A nanobody against ribosomal protein uL24

The surface covered by this nanobody consisted mostly of strands, with neighbouring loops and a short helix, and mixed exposed hydrophobic side chains with charged ones. It belonged to large ribosomal subunit protein uL24 from a Legionellales bacterium. All structures and effects on binding described here were computed, and none was checked by experiment.

Target: MAMNKIQKSDTVVVLAGKEKGKTGVVQKLDGDYAVVEGLNMLTHYVKRDQQRGTEGALKKMEAPIHLSNLAYYDTKEKKPVKIGFKVLSDGAKIRYNKRTKKEVGK

Starting nanobody: QVKLEESGGGLVQAGGSLRLSCAASGSTSFLGIMGWFRQAPGKEREFVADIRLLSGTTYYADSVKGRFTIYRDNYKNTVYLQMNSLKPEDTAVYYCNAFDLLSRRHYWGQGTQVTVSS

Predicted starting complex, target first:
Amino acid sequence: MAMNKIQKSDTVVVLAGKEKGKTGVVQKLDGDYAVVEGLNMLTHYVKRDQQRGTEGALKKMEAPIHLSNLAYYDTKEKKPVKIGFKVLSDGAKIRYNKRTKKEVGK
Amino acid sequence: QVKLEESGGGLVQAGGSLRLSCAASGSTSFLGIMGWFRQAPGKEREFVADIRLLSGTTYYADSVKGRFTIYRDNYKNTVYLQMNSLKPEDTAVYYCNAFDLLSRRHYWGQGTQVTVSS
């Protein structure tokens, strides 16, 4: 039973690459990718119509980051955490910090 | 792959209003920008307006600023262009454009005709 370790509104840390060690809040998640606030910034130009000389400011947007490069970040302990899953008696599935045994994402 | 469907074009007298719609379907989760371009006969395609889908930030060409308003419906992946105080110079085929942040590709609709008669 596959449940995502990382969910919308989680704080995450980047595990590899140019942004390694930086943290941010997940804004959007779909499939194997997440958009994280302030991370993986892409500068976008409207290329074909830039001969029109139009809008002035560069458009910076967060590009998606593959989930394999992210870990849940515990903001109180200031550490990445390993996530476990369990099913509660009412059938609800929760995520928990494997080290502290406390539920995460609440 | 993203499919864009425009609607709302038509014939209107100068000073009138129209609202264009562009609905995105398919793999839309990481679209970053949606907007509108237009092309009049014998002219190059030009930027009209766009909106950053996450932040809601908008940009307008100088020729339409103050007359056109772009906005979005987050639930339907739909962007609208409210066009007020229309002029004969606004006559063109209007094309919806979307930029996908994951694939880094632009997608285009087939266009909708707007004709402003004097």
């Amino acid at each position: 039973m596959a449940m995502n370790k990382i969910q919308k509104s989680d704080t995450v840390v980047v595990l590899a690459g140019k942004e390694k060690g930086k943290t941010g809040v997940v804004q959007k998640l779909d499939g194997d990718y997440a958009v994280v606030e302030g991370l993986n910034m892409l500068t976008h130009y409207v290329k074909r119509d830039q001969q029109r000389g139009t809008e002035g400011a560069l458009k910076k947007m967060e590009a998606p980051i593959h989930l394999s490069n992210l870990a849940y970040y515990d903001t109180k302990e200031k550490k990445p955490v390993k996530i476990g899953f369990k099913v509660l008696s009412d059938g609800a599935k929760i995520r928990y910090n494997k080290r502290t045994k406390k539920e995460v994402g609440k | 792959q993203v499919k864009l469907e425009e609607s709302g074009g038509g014939l209107v007298q100068a000073g009138g209003s129209l609202r264009l719609s562009c609905a995105a379907s398919g793999s839309t989760s990481f679209l970053g920008i949606m907007g509108w371009f237009r092309q009049a006969p014998g002219k190059e395609r030009e930027f009209v307006a766009d909106i950053r889908l996450l932040s809601g930030t908008t940009y307008y060409a100088d020729s339409v600023k103050g007359r056109f308003t772009i906005y979005r419906d987050n639930y339907k992946n739909t962007v609208y262009l409210q066009m007020n105080s229309l002029k004969p110079e606004d006559t063109a085929v209007y094309y919806c454009n979307a930029f996908d942040l994951l694939s880094r590709r632009h997608y285009w609709g087939q266009g909708t005709q707007v004709t402003v008669s004097s």

Residues are numbered sequentially along each chain, not by an antibody scheme. Each round made substitutions in the parent, the best design so far, and was compared with it.

Round 1 made L102R in CDR3, and the design ranked lower. The leucine had rested on the target's Y33 and P64, and the variant could not be placed with confidence. A ring and a proline probably offered a poor home for a charged group.

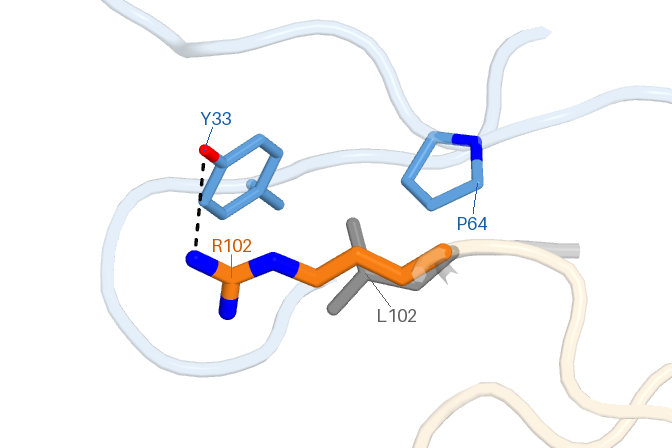
L102R beside target Y33 and P64, with the old side chain gray, the new one orange and the target's residues blue. The close-ups each come from a single predicted structure, whose polar contacts are dashed; the text goes by what most predictions agree on, which may be fewer bonds.

Round 2 combined F30Y in CDR1 with L54F in CDR2, and the modelled interaction became far weaker. Binder F30 had lain against the target's D30, Y33, V35 and P64, while L54 only grazed Q27 and V35. Both side chains grew, so crowding was plausible, but no reliable structure emerged to show it.

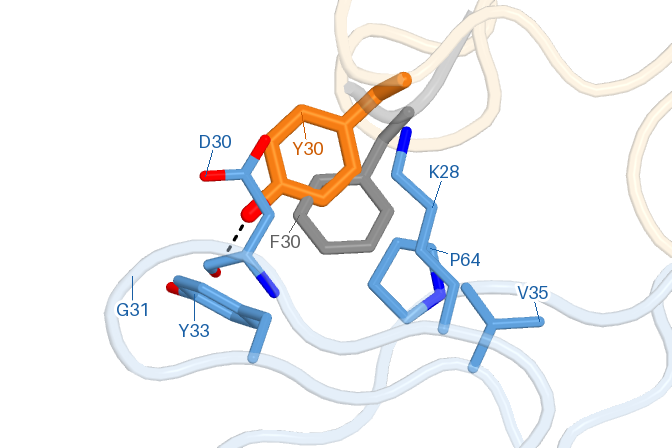
F30Y among target D30, Y33, V35 and P64.

With S29E in CDR1 and R52F in CDR2, round 3 ranked far lower. Binder S29 had hydrogen-bonded to the target's D30 and, through a backbone bond, to K28. Binder R52 had bonded to the target's K60 backbone and leaned on M61. The binding position became uncertain. Glutamate may have been repelled by target D30, and phenylalanine could not replace arginine's hydrogen bond.

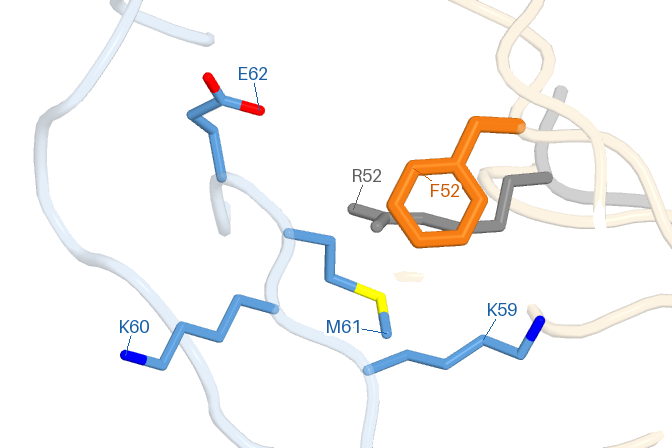
R52F near target K59, K60 and M61.

Round 4 paired F30L with R52S and was less likely to bind, by the model. Both side chains shrank, presumably covering less of the target's Y33 and V35 patch and of M61. No dependable complex was predicted, and the cost could not be divided between them.

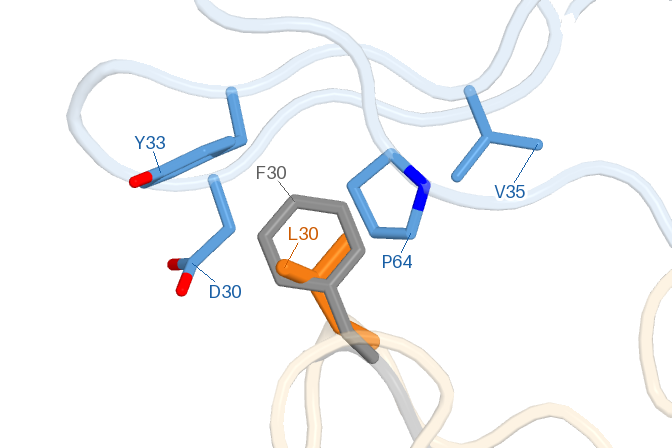
F30L facing target D30, Y33, V35 and P64.

D50Q in CDR2 and H106T in CDR3 left the ranking about level in round 5. The aspartate's salt bridge to target K59 gave way to a faint contact with A57, and threonine brushed target H44 as histidine had. That bridge therefore seemed dispensable here.

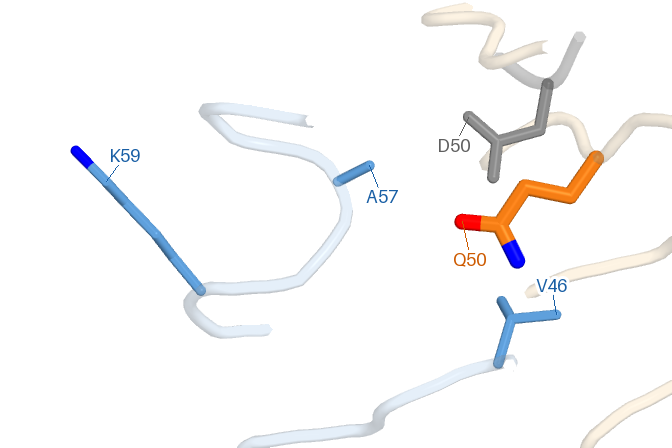
D50Q near target V46, A57 and K59.

In round 6, S29R alone weakened the modelled interaction. The small serine had hydrogen-bonded to the target's K28 and D30, and the arginine variant had no trustworthy placement. Although arginine complemented D30 in charge, size and bonding geometry probably mattered more.

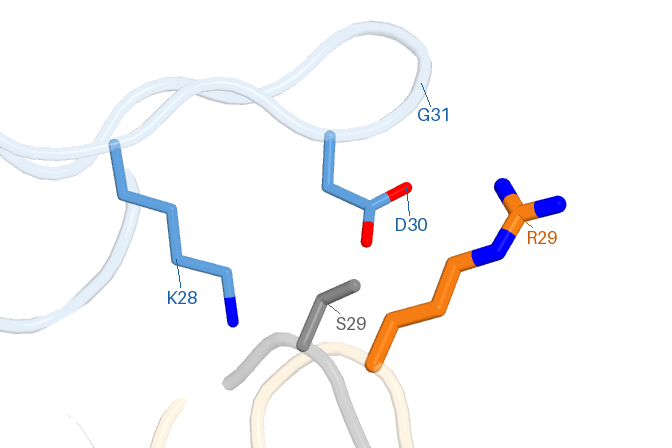
S29R beside target K28, D30 and G31.

Round 7 introduced L101V and H106D in CDR3, with little change in predicted binding. Valine kept the leucine's contact with target M61 and added P64, and aspartate traded a light touch on H44 for a salt bridge to R48. Binder R52 lost its bond to the target's K60 backbone, perhaps offsetting the gains.

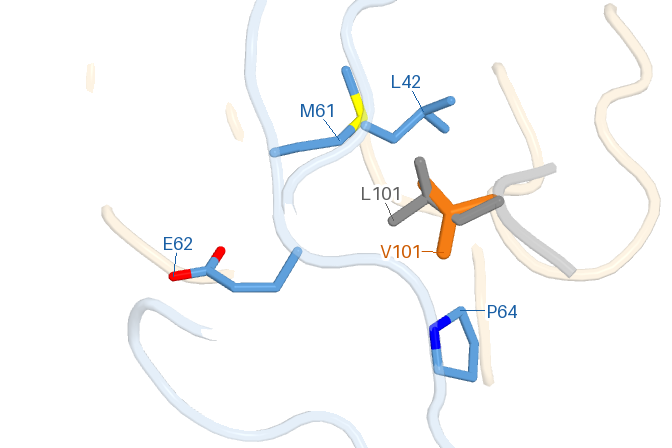
L101V near target L42, M61 and P64.

G32D in CDR1, tried in round 8, ranked lower. The glycine had only just reached target M61, and the variant's position was uncertain. Aspartate may have lacked room, met repulsion from target E62 or restricted the loop's backbone.

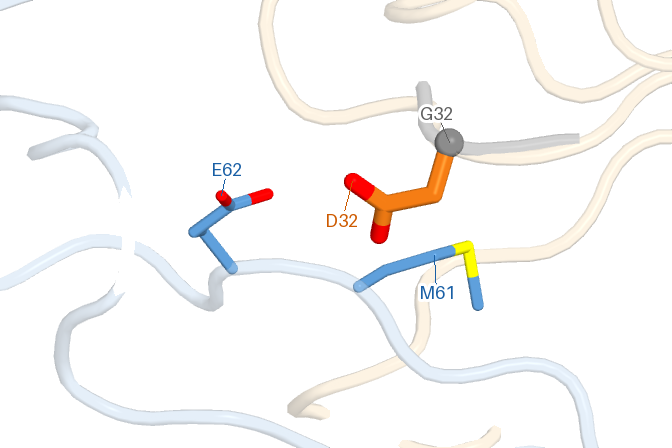
G32D laid onto the parent's pose, near target M61 and E62.

Round 9 brought F30Y together with G32I, and binding became far less likely, by the model. This added a hydroxyl to the ring lying on target Y33 and V35, and a branched side chain beside M61. No convincing complex resulted. Either change could have crowded CDR1.

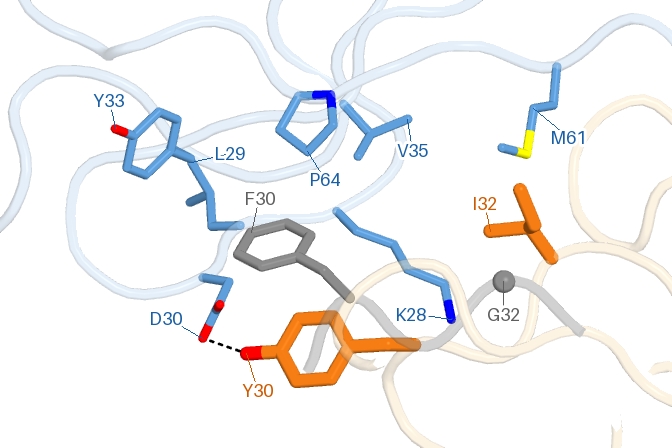
F30Y and G32I with target D30, Y33, V35, M61 and P64.

After Y59K in CDR2, the design of round 10 ranked about the same. The tyrosine had rested on the target's K59, whereas the new lysine lay against G56, possibly sidestepping the like charge. Binder F99 also gained contact with target M61.

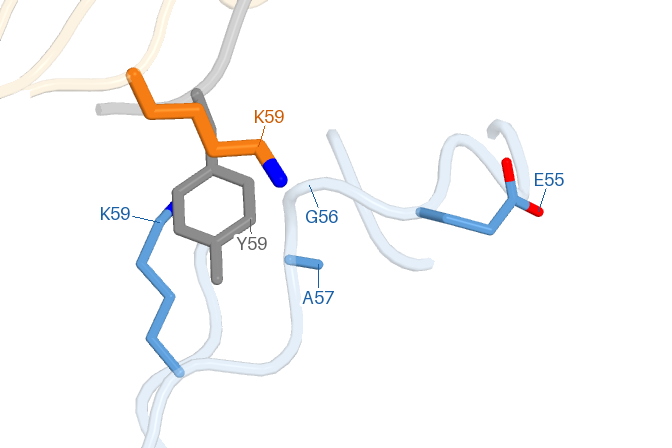
Binder Y59K near target G56, A57 and K59.

Round 11 joined I33Q in CDR1 to L101V, and the modelled interaction weakened. Binder I33 had touched the target's H44 and M61, and L101 had shared M61. The variant could not be reliably placed. Since valine had been tolerated in round 7, the polar glutamine was the likelier cause, though it was never tried alone.

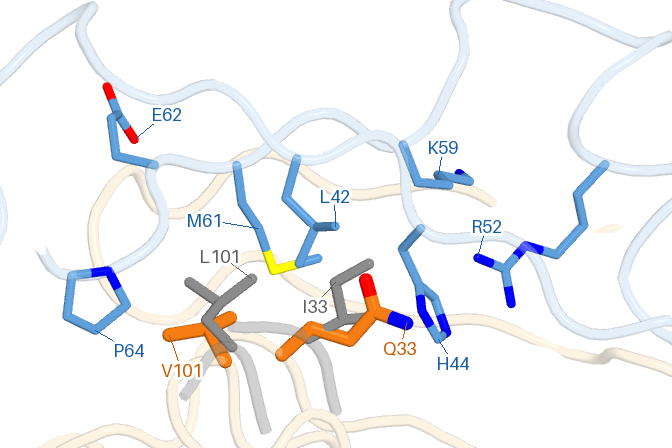
I33Q and L101V around target L42, H44, M61 and P64.

I33F made no clear difference to the ranking in round 12. The ring kept contact with target M61 and exchanged H44 for Y45, apparently an even trade of one nonpolar side chain for another.

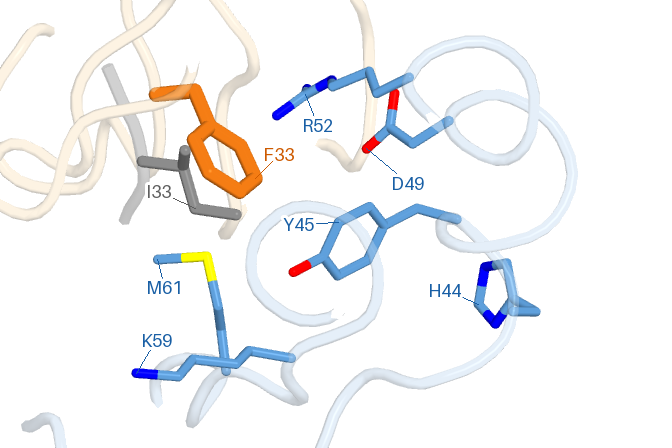
I33F near target H44, Y45 and M61.

Round 13 made L101T and H106N, and the design ranked higher, becoming the parent. Threonine stayed on target M61, asparagine lightly touched V46 as well as H44, and binder F99 reached M61. That last contact had also appeared in round 10 without benefit, so these small shifts did not fully explain the gain, and neither substitution could be credited alone.

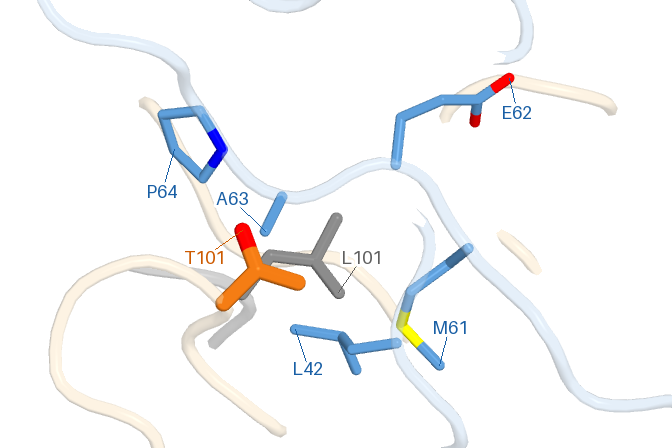
L101T near target L42, M61 and P64.

R52Q strengthened the modelled interaction in round 14 and was carried forward. In this parent the arginine lay against target K59, while glutamine only skimmed K59 and K60. Removing a positive charge beside two lysines may have helped. Other contacts shifted too: binder F47 gained target V46, T101 gained L42, I33 lost H44, and Y59 moved from K59 to R48.

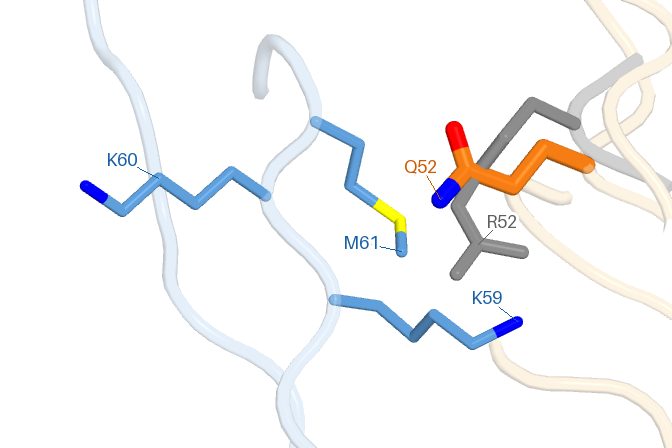
R52Q beside target K59, K60 and M61.

Y59D, in round 15, made the nanobody more likely to bind, by the model, and was also kept. Where tyrosine had simply rested on target R48, aspartate formed salt bridges with both R48 and K59. One carboxylate serving two positive side chains plausibly accounted for the gain.

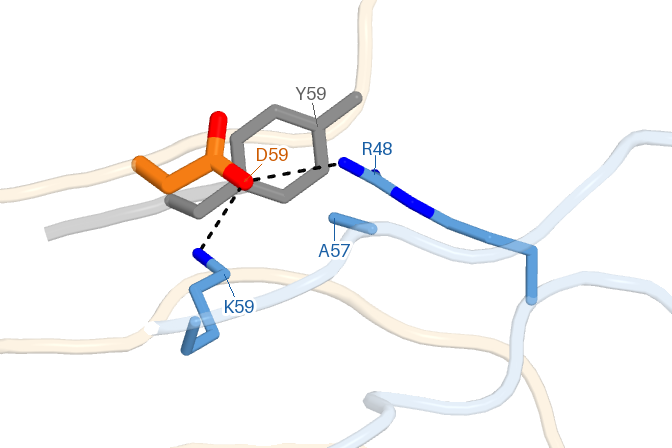
Y59D with target R48, A57 and K59.

Round 16 tried F30E, which ranked far lower. The phenylalanine had still been covering target D30, Y33, V35 and P64, and the variant had no credible placement. Glutamate would have set a charge on a largely nonpolar patch, next to an aspartate.

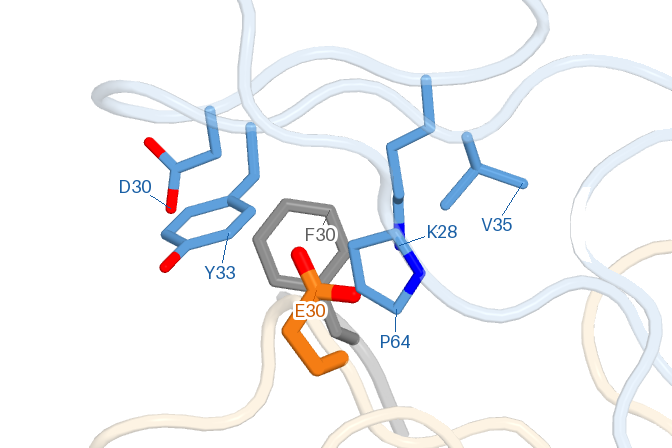
F30E laid onto the parent's pose, facing target D30, Y33, V35 and P64.

With F30D in round 17, the modelled interaction was far weaker. The same ring contacts were at stake, and the complex was again uncertain. Shortening the acid did not help, suggesting that the lost ring or the added charge mattered more than length.

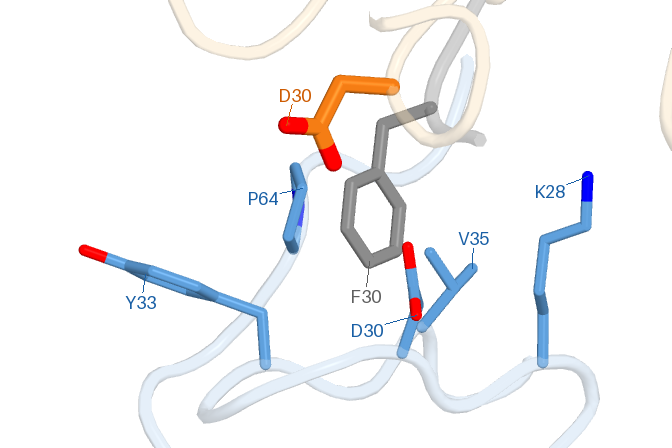
F30D laid onto the parent's pose, facing target D30, Y33, V35 and P64.

D59L lowered the ranking in round 18. Leucine still touched target R48 and K59 but could form neither salt bridge. New contacts from binder I33 to target H44 and from Q52 to K59 did not compensate, supporting the idea that the aspartate's charge was what counted.

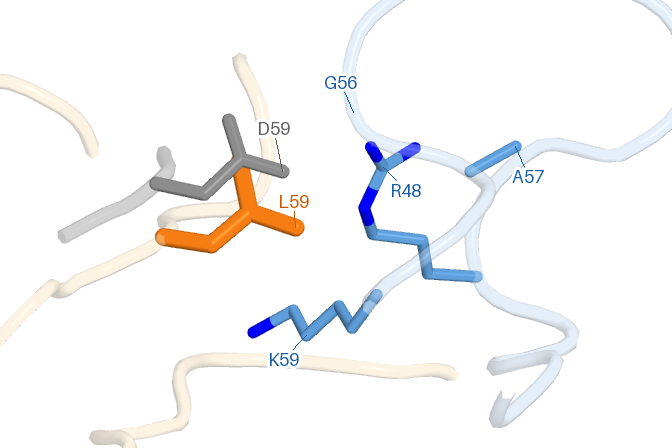
D59L near target R48, A57 and K59.

Round 19 made I33W, and the design was less likely to bind, by the model. Tryptophan kept the isoleucine's contacts with target K59 and M61 and added H44, but binder F99 lost M61. The bulky indole may have displaced useful packing.

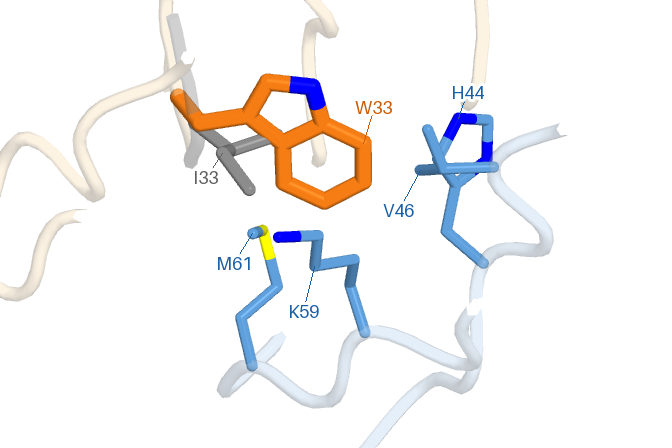
I33W among target H44, V46, K59 and M61.

The best design overall came from round 15 and carried R52Q, Y59D, L101T and H106N. It ranked far higher than the starting nanobody, and its interface was predicted with confidence.

Final nanobody: QVKLEESGGGLVQAGGSLRLSCAASGSTSFLGIMGWFRQAPGKEREFVADIQLLSGTTDYADSVKGRFTIYRDNYKNTVYLQMNSLKPEDTAVYYCNAFDTLSRRNYWGQGTQVTVSS

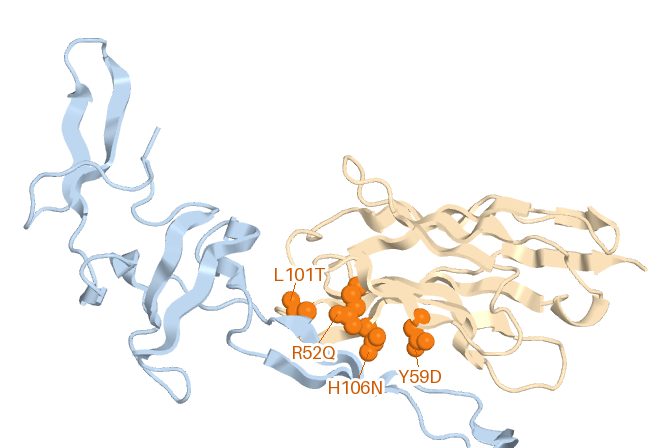
The final complex, with the target pale blue, the binder pale orange and the side chains that differ from the start as orange spheres.

The predictions favored nonpolar cover for two parts of this target. Binder F30 and L102 covered the patch around target Y33 and P64, while I33, F99 and T101 gathered around M61, with F99 and T101 also reaching L42. Position 33 accepted isoleucine or phenylalanine, but tryptophan ranked lower. Small residues suited the nearby CDR1 positions, with S29 hydrogen-bonding to target K28 and D30, and glycine at 32.

Facing the target's basic R48, K59 and K60, the model preferred aspartate at binder position 59 and neutral glutamine at 52. Salt bridges from binder positions 50 and 106 showed no clear benefit, although both were tested alongside other changes. The choices to avoid, by these predictions, were arginine at binder positions 29 and 102, aspartate at 32 and, most of all, an acid in place of F30.